Nanobody design review: anti-sigma factor antagonist

The nanobody covers a patch of the anti-sigma factor antagonist where helices meet neighboring loops, exposing a mix of aromatic, aliphatic and charged side chains. All structures here are modeled, and their effects on binding are predictions that no experiment has checked.

Target sequence: MCVHETNATSGQRQNHSTPEKLPAPCRQARSYLARGSTVVELHGTIDLSTIPEIQLHTDAATARPGVCVVVDLRPVDFFDCSTLGLLCRTRRRALERGGHLILVCAHPWHLRILQAAGVGTLFAPLATVEDALQNGH

Starting nanobody, numbered sequentially along the chain: EVQLVESGGGLVQPGRSLTLSCAASGFTFSSKAMGWYRQAPGKQRELVAAIYDDATYYADSVKGRFTISRDNAKNSIYLQMNSLRPEDTALYYCAAGSIFSLRNMDYWGQGTQVTVSS

Predicted complex (target, then binder):
Amino acid sequence: MCVHETNATSGQRQNHSTPEKLPAPCRQARSYLARGSTVVELHGTIDLSTIPEIQLHTDAATARPGVCVVVDLRPVDFFDCSTLGLLCRTRRRALERGGHLILVCAHPWHLRILQAAGVGTLFAPLATVEDALQNGH
Amino acid sequence: EVQLVESGGGLVQPGRSLTLSCAASGFTFSSKAMGWYRQAPGKQRELVAAIYDDATYYADSVKGRFTISRDNAKNSIYLQMNSLRPEDTALYYCAAGSIFSLRNMDYWGQGTQVTVSS
Repeated sequence: MCVHETNATSGQRQNHSTPEKLPAPCRQARSYLARGSTVVELHGTIDLSTIPEIQLHTDAATARPGVCVVVDLRPVDFFDCSTLGLLCRTRRRALERGGHLILVCAHPWHLRILQAAGVGTLFAPLATVEDALQNGH
Repeated sequence: EVQLVESGGGLVQPGRSLTLSCAASGFTFSSKAMGWYRQAPGKQRELVAAIYDDATYYADSVKGRFTISRDNAKNSIYLQMNSLRPEDTALYYCAAGSIFSLRNMDYWGQGTQVTVSS
């Protein structure tokens, strides 16, 4: 369940495009709220040198209880094993807080990396953010 | 001993085509990611294209113009380079390694020069 409402009276989140505690965008990551989920959109090359700034976004996205986090890899050009570690950490943080993570990944090369790492079924990536927001798992 | 031997480089006019070949030996060819990299004078070496199993990757600067392919029976990969531009001038390297670490591959060839001159 990606849509998870605990207290809706304070949240007109659609009208607050830069809400509380989301980090400012950086070259490799931007976060935004959409339909009750936090979307972390990753860009460019993701490797050990860029992980610390990206982790600020994924940690912020998993800071609140019950949050559905969508990690969007579609704008990623390239990633390596450090990205797999980041994804696993992000998923664990969400689960620990009663939420969950949905991965969006459509590039055949990136899907091959996930399969080769043995995490294809763990993440079961969806092709679009729209699917992730509509049917969240 | 692992060997990667590139061939097919040369001097060509802009707009023309070249095919690079890389013959591999000394490892289980089908289990490795393979790639073509290039280094222009004064620049860092960059990934051009990679192949693992049937999946391929291309740098944006060559997408639509270059095609990587793999022949497991001949232990070889190829790079078909069409619509060559002066900016493609570089020493081209074949490399093999882990799909997880394309920026630091385990094995490298000596390189073959491609020069595109107007």

At the start, the binder's CDR2 loop lies against target F78, W109 and R112. CDR3 shares those residues and extends to target D47, C81, L84, I113, A116 and A117. Each mutant is made from, and compared with, the best nanobody so far, called the working design.

Y52E, in CDR2, is far inferior by the score. The tyrosine rests against target W109 and R112, whereas the mutant has no reliably predicted placement. Glutamate could in principle pair with the arginine, but in this background that apparently does not make up for losing the ring.

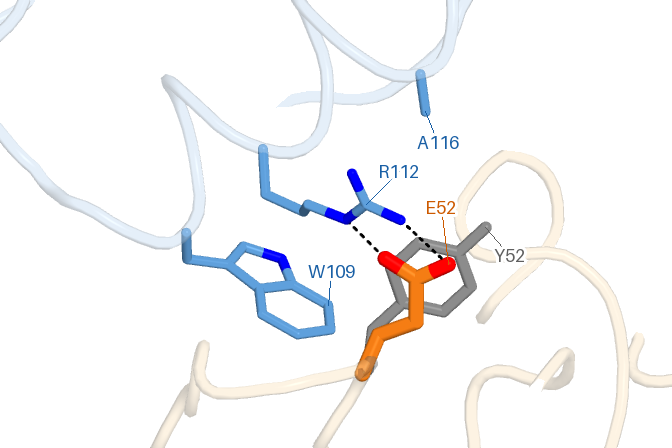
Y52E beside target W109, R112 and A116, with the old side chain gray, the new one orange and target residues blue. Each close-up shows one of several predicted models, with close polar atoms joined by dashes; only those that persist from model to model count as bonds in the text.

Y52S/I99M, spanning CDR2 and CDR3, scores as inferior. Methionine keeps the isoleucine's contacts with target W109, R112 and I113, while serine touches W109 but loses R112. Binder R103 gains a hydrogen bond to target T45. Reduced packing at position 52 is a plausible cost, though methionine may contribute.

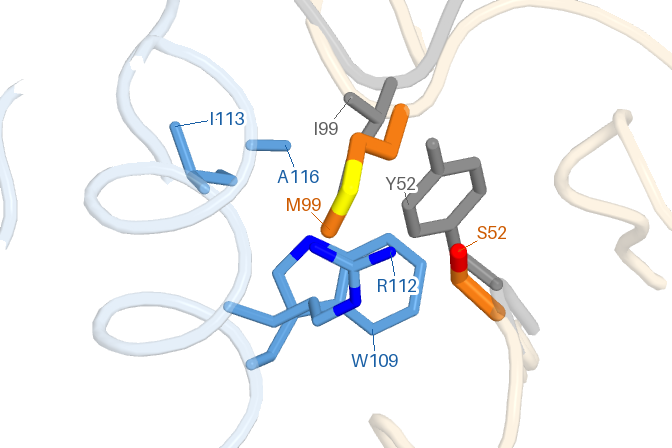
Y52S and I99M with target W109, R112, I113 and A116.

The CDR3 pair F100V/R103I is inferior by the score. Valine retains the backbone hydrogen bond to target C81 and lies against that residue, but gives up the phenylalanine's contacts with L84, I113, A116 and A117. Isoleucine still meets target F78 but cannot replace the arginine's salt bridge to D47. Either loss could matter.

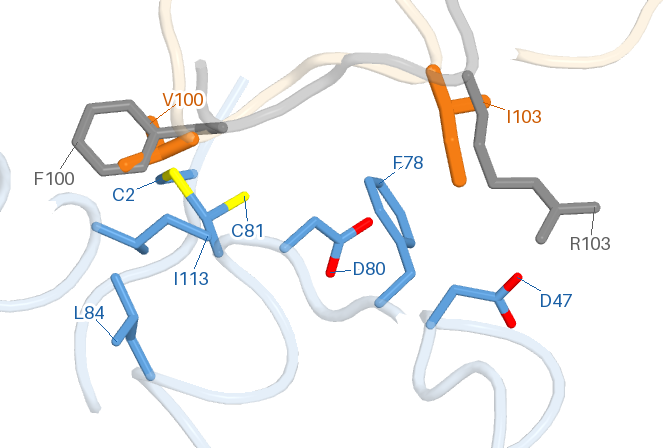
F100V and R103I among target D47, F78, C81, L84 and I113.

With D53P/I99W, the mutant is far inferior, and its placement is uncertain. Proline removes the charge that pairs with target R112 and restricts the CDR2 backbone. Tryptophan adds bulk where isoleucine fits against target W109, R112 and I113. Their effects cannot be separated.

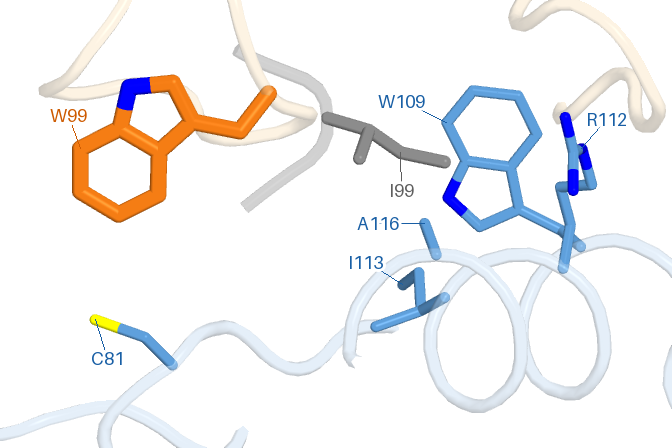
I99W laid onto the earlier design's pose, with target C81, W109, R112, I113 and A116.

Y57F, in CDR2, is about level with the working design and is not kept. Both rings lie against target F78 and W109, suggesting that the tyrosine hydroxyl adds little.

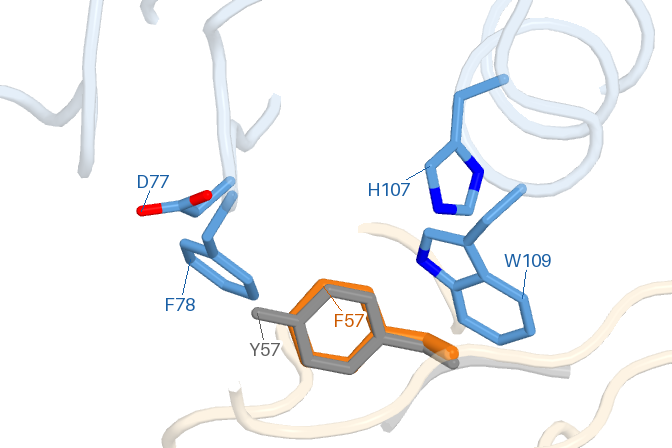
Y57F with target D77, F78, H107 and W109.

By the score, Y52I is inferior. Isoleucine touches target W109 and R112 just as tyrosine does, so the contacts alone do not explain the result. A flat ring may fit these planar side chains better than a branched one does.

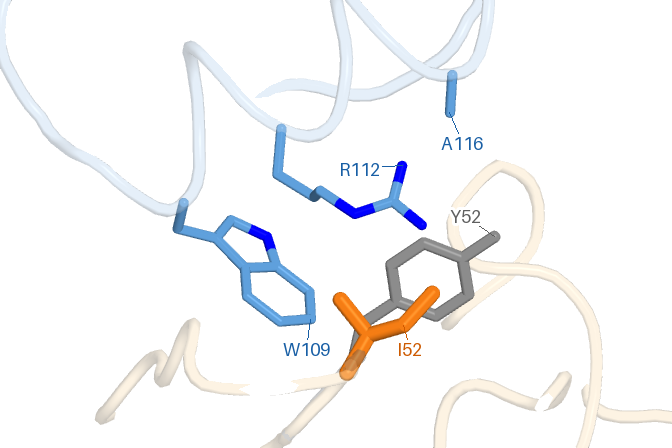
Y52I next to target W109, R112 and A116.

D53W proves inferior by the score. It removes the CDR2 aspartate's salt bridge to target R112, and the model offers no dependable arrangement of the new complex. The lost charge pairing is a likely cause, although the indole's bulk could also interfere.

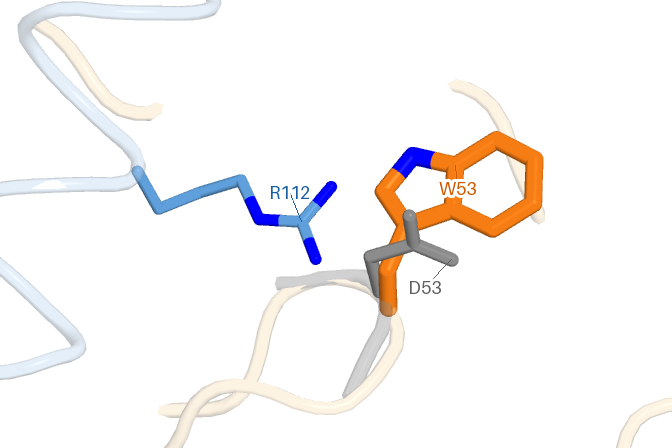
D53W beside target R112.

I51L/D53F/R103T is far inferior and cannot be placed on the target with confidence. Binder I51 only grazes target W109, but D53 and R103 form salt bridges to target R112 and D47, respectively. Removing a charge pair from both CDR2 and CDR3 may leave too little to orient the nanobody.

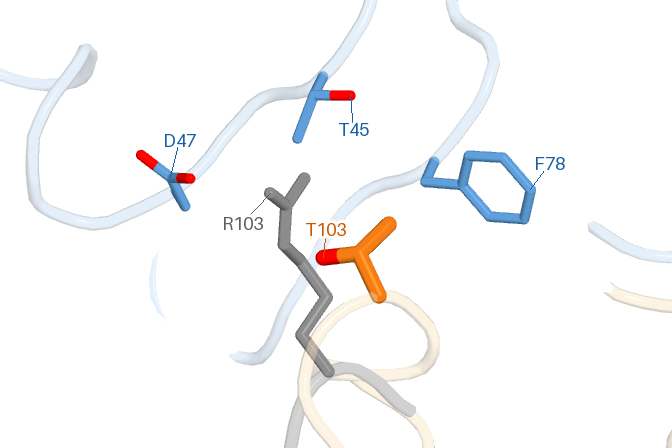
R103T with target T45, D47 and F78.

Y52W/R103L scores as inferior. Tryptophan keeps the tyrosine's contacts with target W109 and R112 and adds A116. Leucine loses the salt bridge to target D47 and the packing against F78, only brushing T45 and D47. The larger ring either fails to compensate or carries a cost of its own.

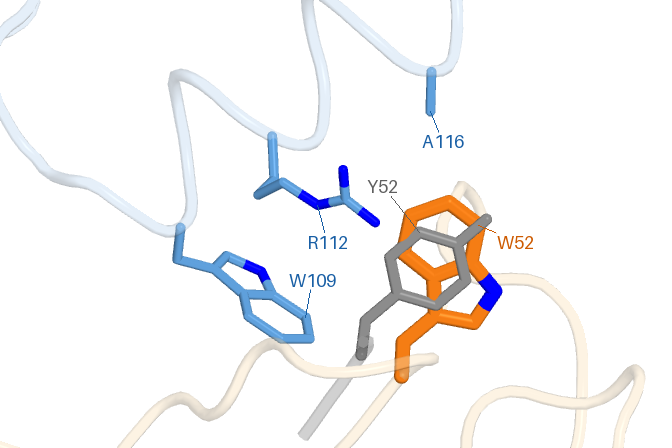
Y52W near target W109, R112 and A116.

A55V/F100L is superior by the score and becomes the working design. In CDR2, valine adds target P108 to the alanine's contacts with W109 and R112. In CDR3, leucine keeps target A116 and A117 but loses L84, I113 and the backbone hydrogen bond to C81. Binder R103 also gains packing against target D47. Fuller coverage of the helix by valine may explain the gain, but neither substitution is tested alone.

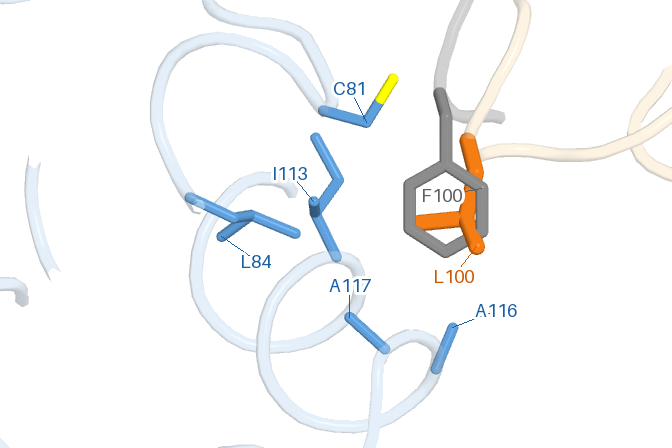
F100L with target C81, L84, I113, A116 and A117.

Y52E/Y57N/R103L is superior by the score, and all three substitutions are carried forward. E52 stays against target W109 and forms a salt bridge with R112, while binder D54 loses its own bridge to that arginine. N57 preserves the tyrosine's contacts with target F78 and W109, adds H107, and hydrogen bonds to both H107 and the D77 backbone. L103 trades the arginine's salt bridge and F78 contact for packing along target T45, D47, F79 and D80. Backbone hydrogen bonds also appear from binder D60 to target D77 and from binder L100 to target C81.

Y52E and R103L both occur in inferior mutants above, so their value appears to depend on context. The small, polar N57 may let the loops settle differently, though V55 and L100 are also new since those mutants.

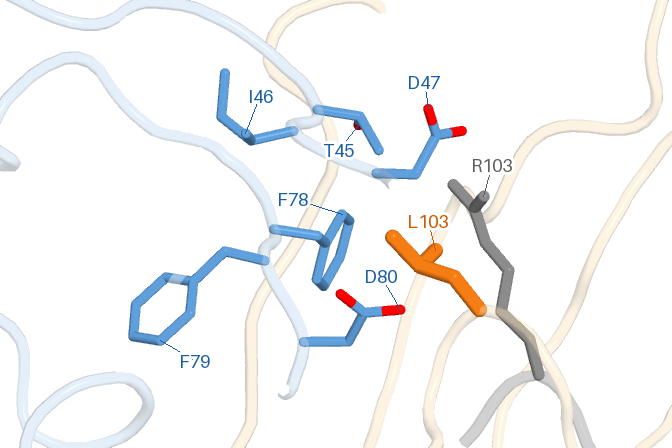
R103L among target T45, I46, D47, F78, F79 and D80.

S98T, in CDR3, leaves the score essentially unchanged and is not adopted. Neither serine nor threonine makes a lasting contact with the target. The backbone hydrogen bond between binder L100 and target C81 disappears, suggesting that it is dispensable here.

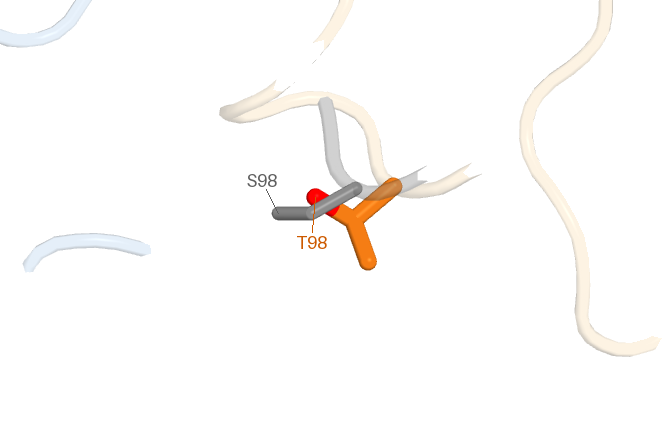
S98T, with no target residue close enough to be drawn.

The score rates V55A/L100D far inferior, and no convincing complex emerges. Alanine removes the methyl groups that reach target P108, while aspartate puts a charge where leucine covers A116 and A117. Burying a carboxylate on that nonpolar surface is expected to be costly, though the reversion may share the blame.

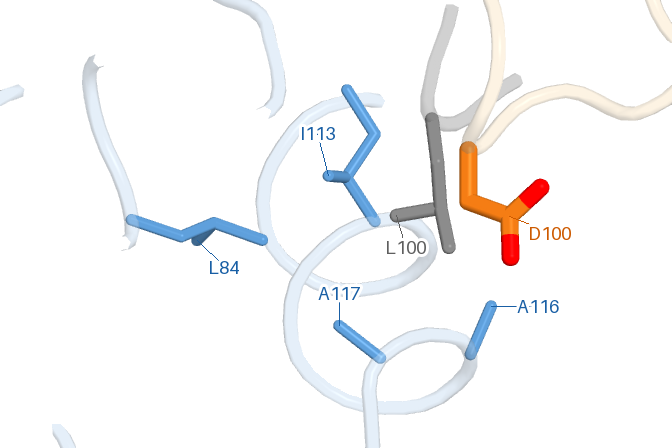
L100D with target L84, I113, A116 and A117.

A50P/N57Y/L103D is far inferior by the score, with no trustworthy placement. Proline constrains the backbone beside target W109, and tyrosine removes the amide at the position that hydrogen bonds to target D77 and H107. Aspartate brings negative charge toward target D47 and D80. Any of these could disrupt the interface.

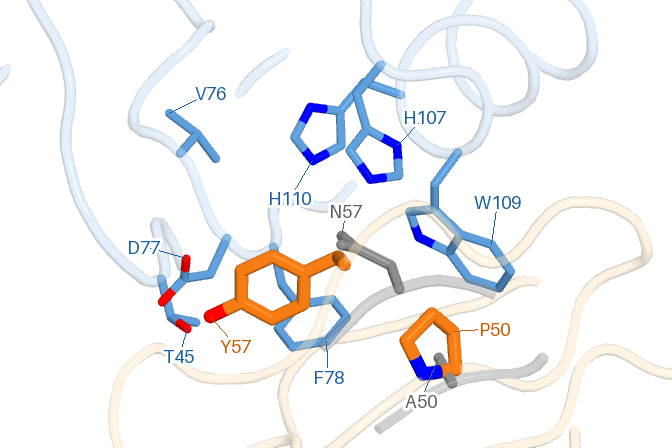
A50P and N57Y laid onto the earlier design's pose, with target D77, F78, H107 and W109.

M105P, in CDR3, scores as superior and joins the working design. Neither residue holds a steady contact with the target. Elsewhere, binder A50 and L103 gain packing against target F78, and L103 loses D47. Proline may act indirectly by restricting the loop to a suitable shape.

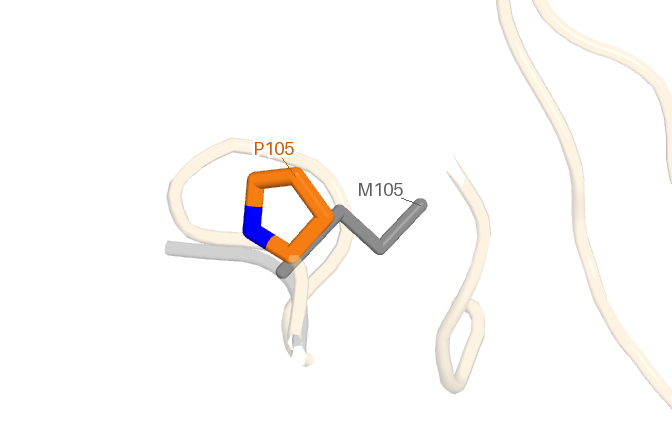
M105P, with no target residue near enough to show.

I51M/L103K is inferior by the score. Position 51 only skims target W109 with either side chain. Lysine makes a salt bridge to target D47 but gives up the leucine's contacts with T45, F78, F79 and D80. In this background, broad packing appears to be worth more than the charge pair, although I51M is not tested separately.

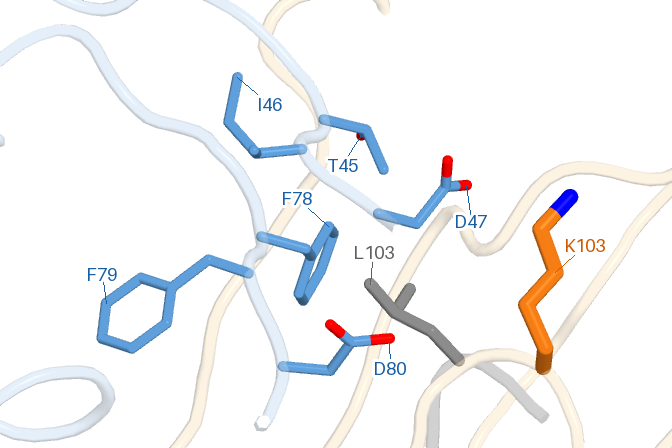
L103K beside target T45, D47, F78, F79 and D80.

For A50F, at the start of CDR2, the score is far inferior. Alanine sits directly against target F78 and W109, and the mutant has no reliable predicted position. There is probably no room for another ring.

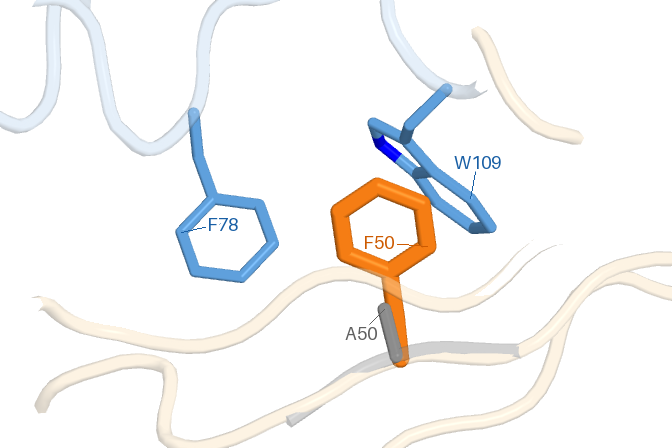
A50F laid onto the earlier design's pose, with target F78 and W109.

E52Q/T56S/L103G comes out inferior by the score. Glutamine keeps target W109 but replaces the salt bridge to R112 with a hydrogen bond, while binder D54 regains its bridge to that arginine. Position 56 remains in glancing contact with target H107 and W109. Glycine loses the leucine's packing and only brushes target D80. The changes at 52 and 103 are the likelier causes.

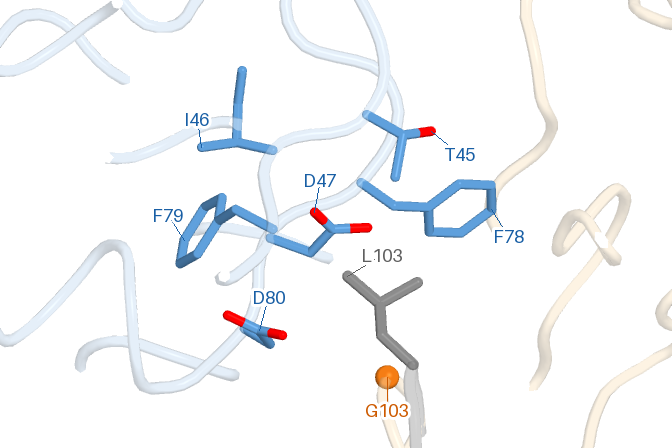
L103G with target T45, D47, F78, F79 and D80.

The best design overall carries Y52E/A55V/Y57N/F100L/R103L/M105P. It is far superior to the start by the score, and its interface is predicted with confidence.

Final sequence: EVQLVESGGGLVQPGRSLTLSCAASGFTFSSKAMGWYRQAPGKQRELVAAIEDDVTNYADSVKGRFTISRDNAKNSIYLQMNSLRPEDTALYYCAAGSILSLLNPDYWGQGTQVTVSS

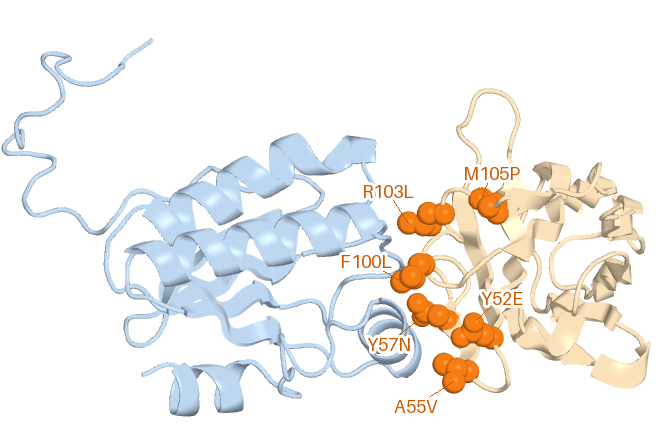
The final complex, with the target pale blue, the binder pale orange and side chains that differ from the start as orange spheres.

The predictions favor a binder that surrounds target F78 and W109 with small or medium side chains and offers acidic partners to target R112. In CDR2, this means a small A50, a V55 that reaches target P108, and an N57 that hydrogen bonds to target D77 and H107. Binder D53 and E52 supply the charge, though E52 is favored only alongside other substitutions. From the framework, L47 meets target F78, while D60 and K63 engage target D77.

In CDR3, the predictions favor aliphatic side chains: I99 and L102 against target W109, L100 over target C81, I113, A116 and A117, and, in the final background, L103 along target T45 and F78 to D80. Proline is preferred at binder position 105, away from direct contact. The predictions argue against bulk at binder position 50 and against losing the acid at 53. Less directly, since the evidence comes from combined substitutions, they also disfavor acidic or undersized residues at 100 and 103.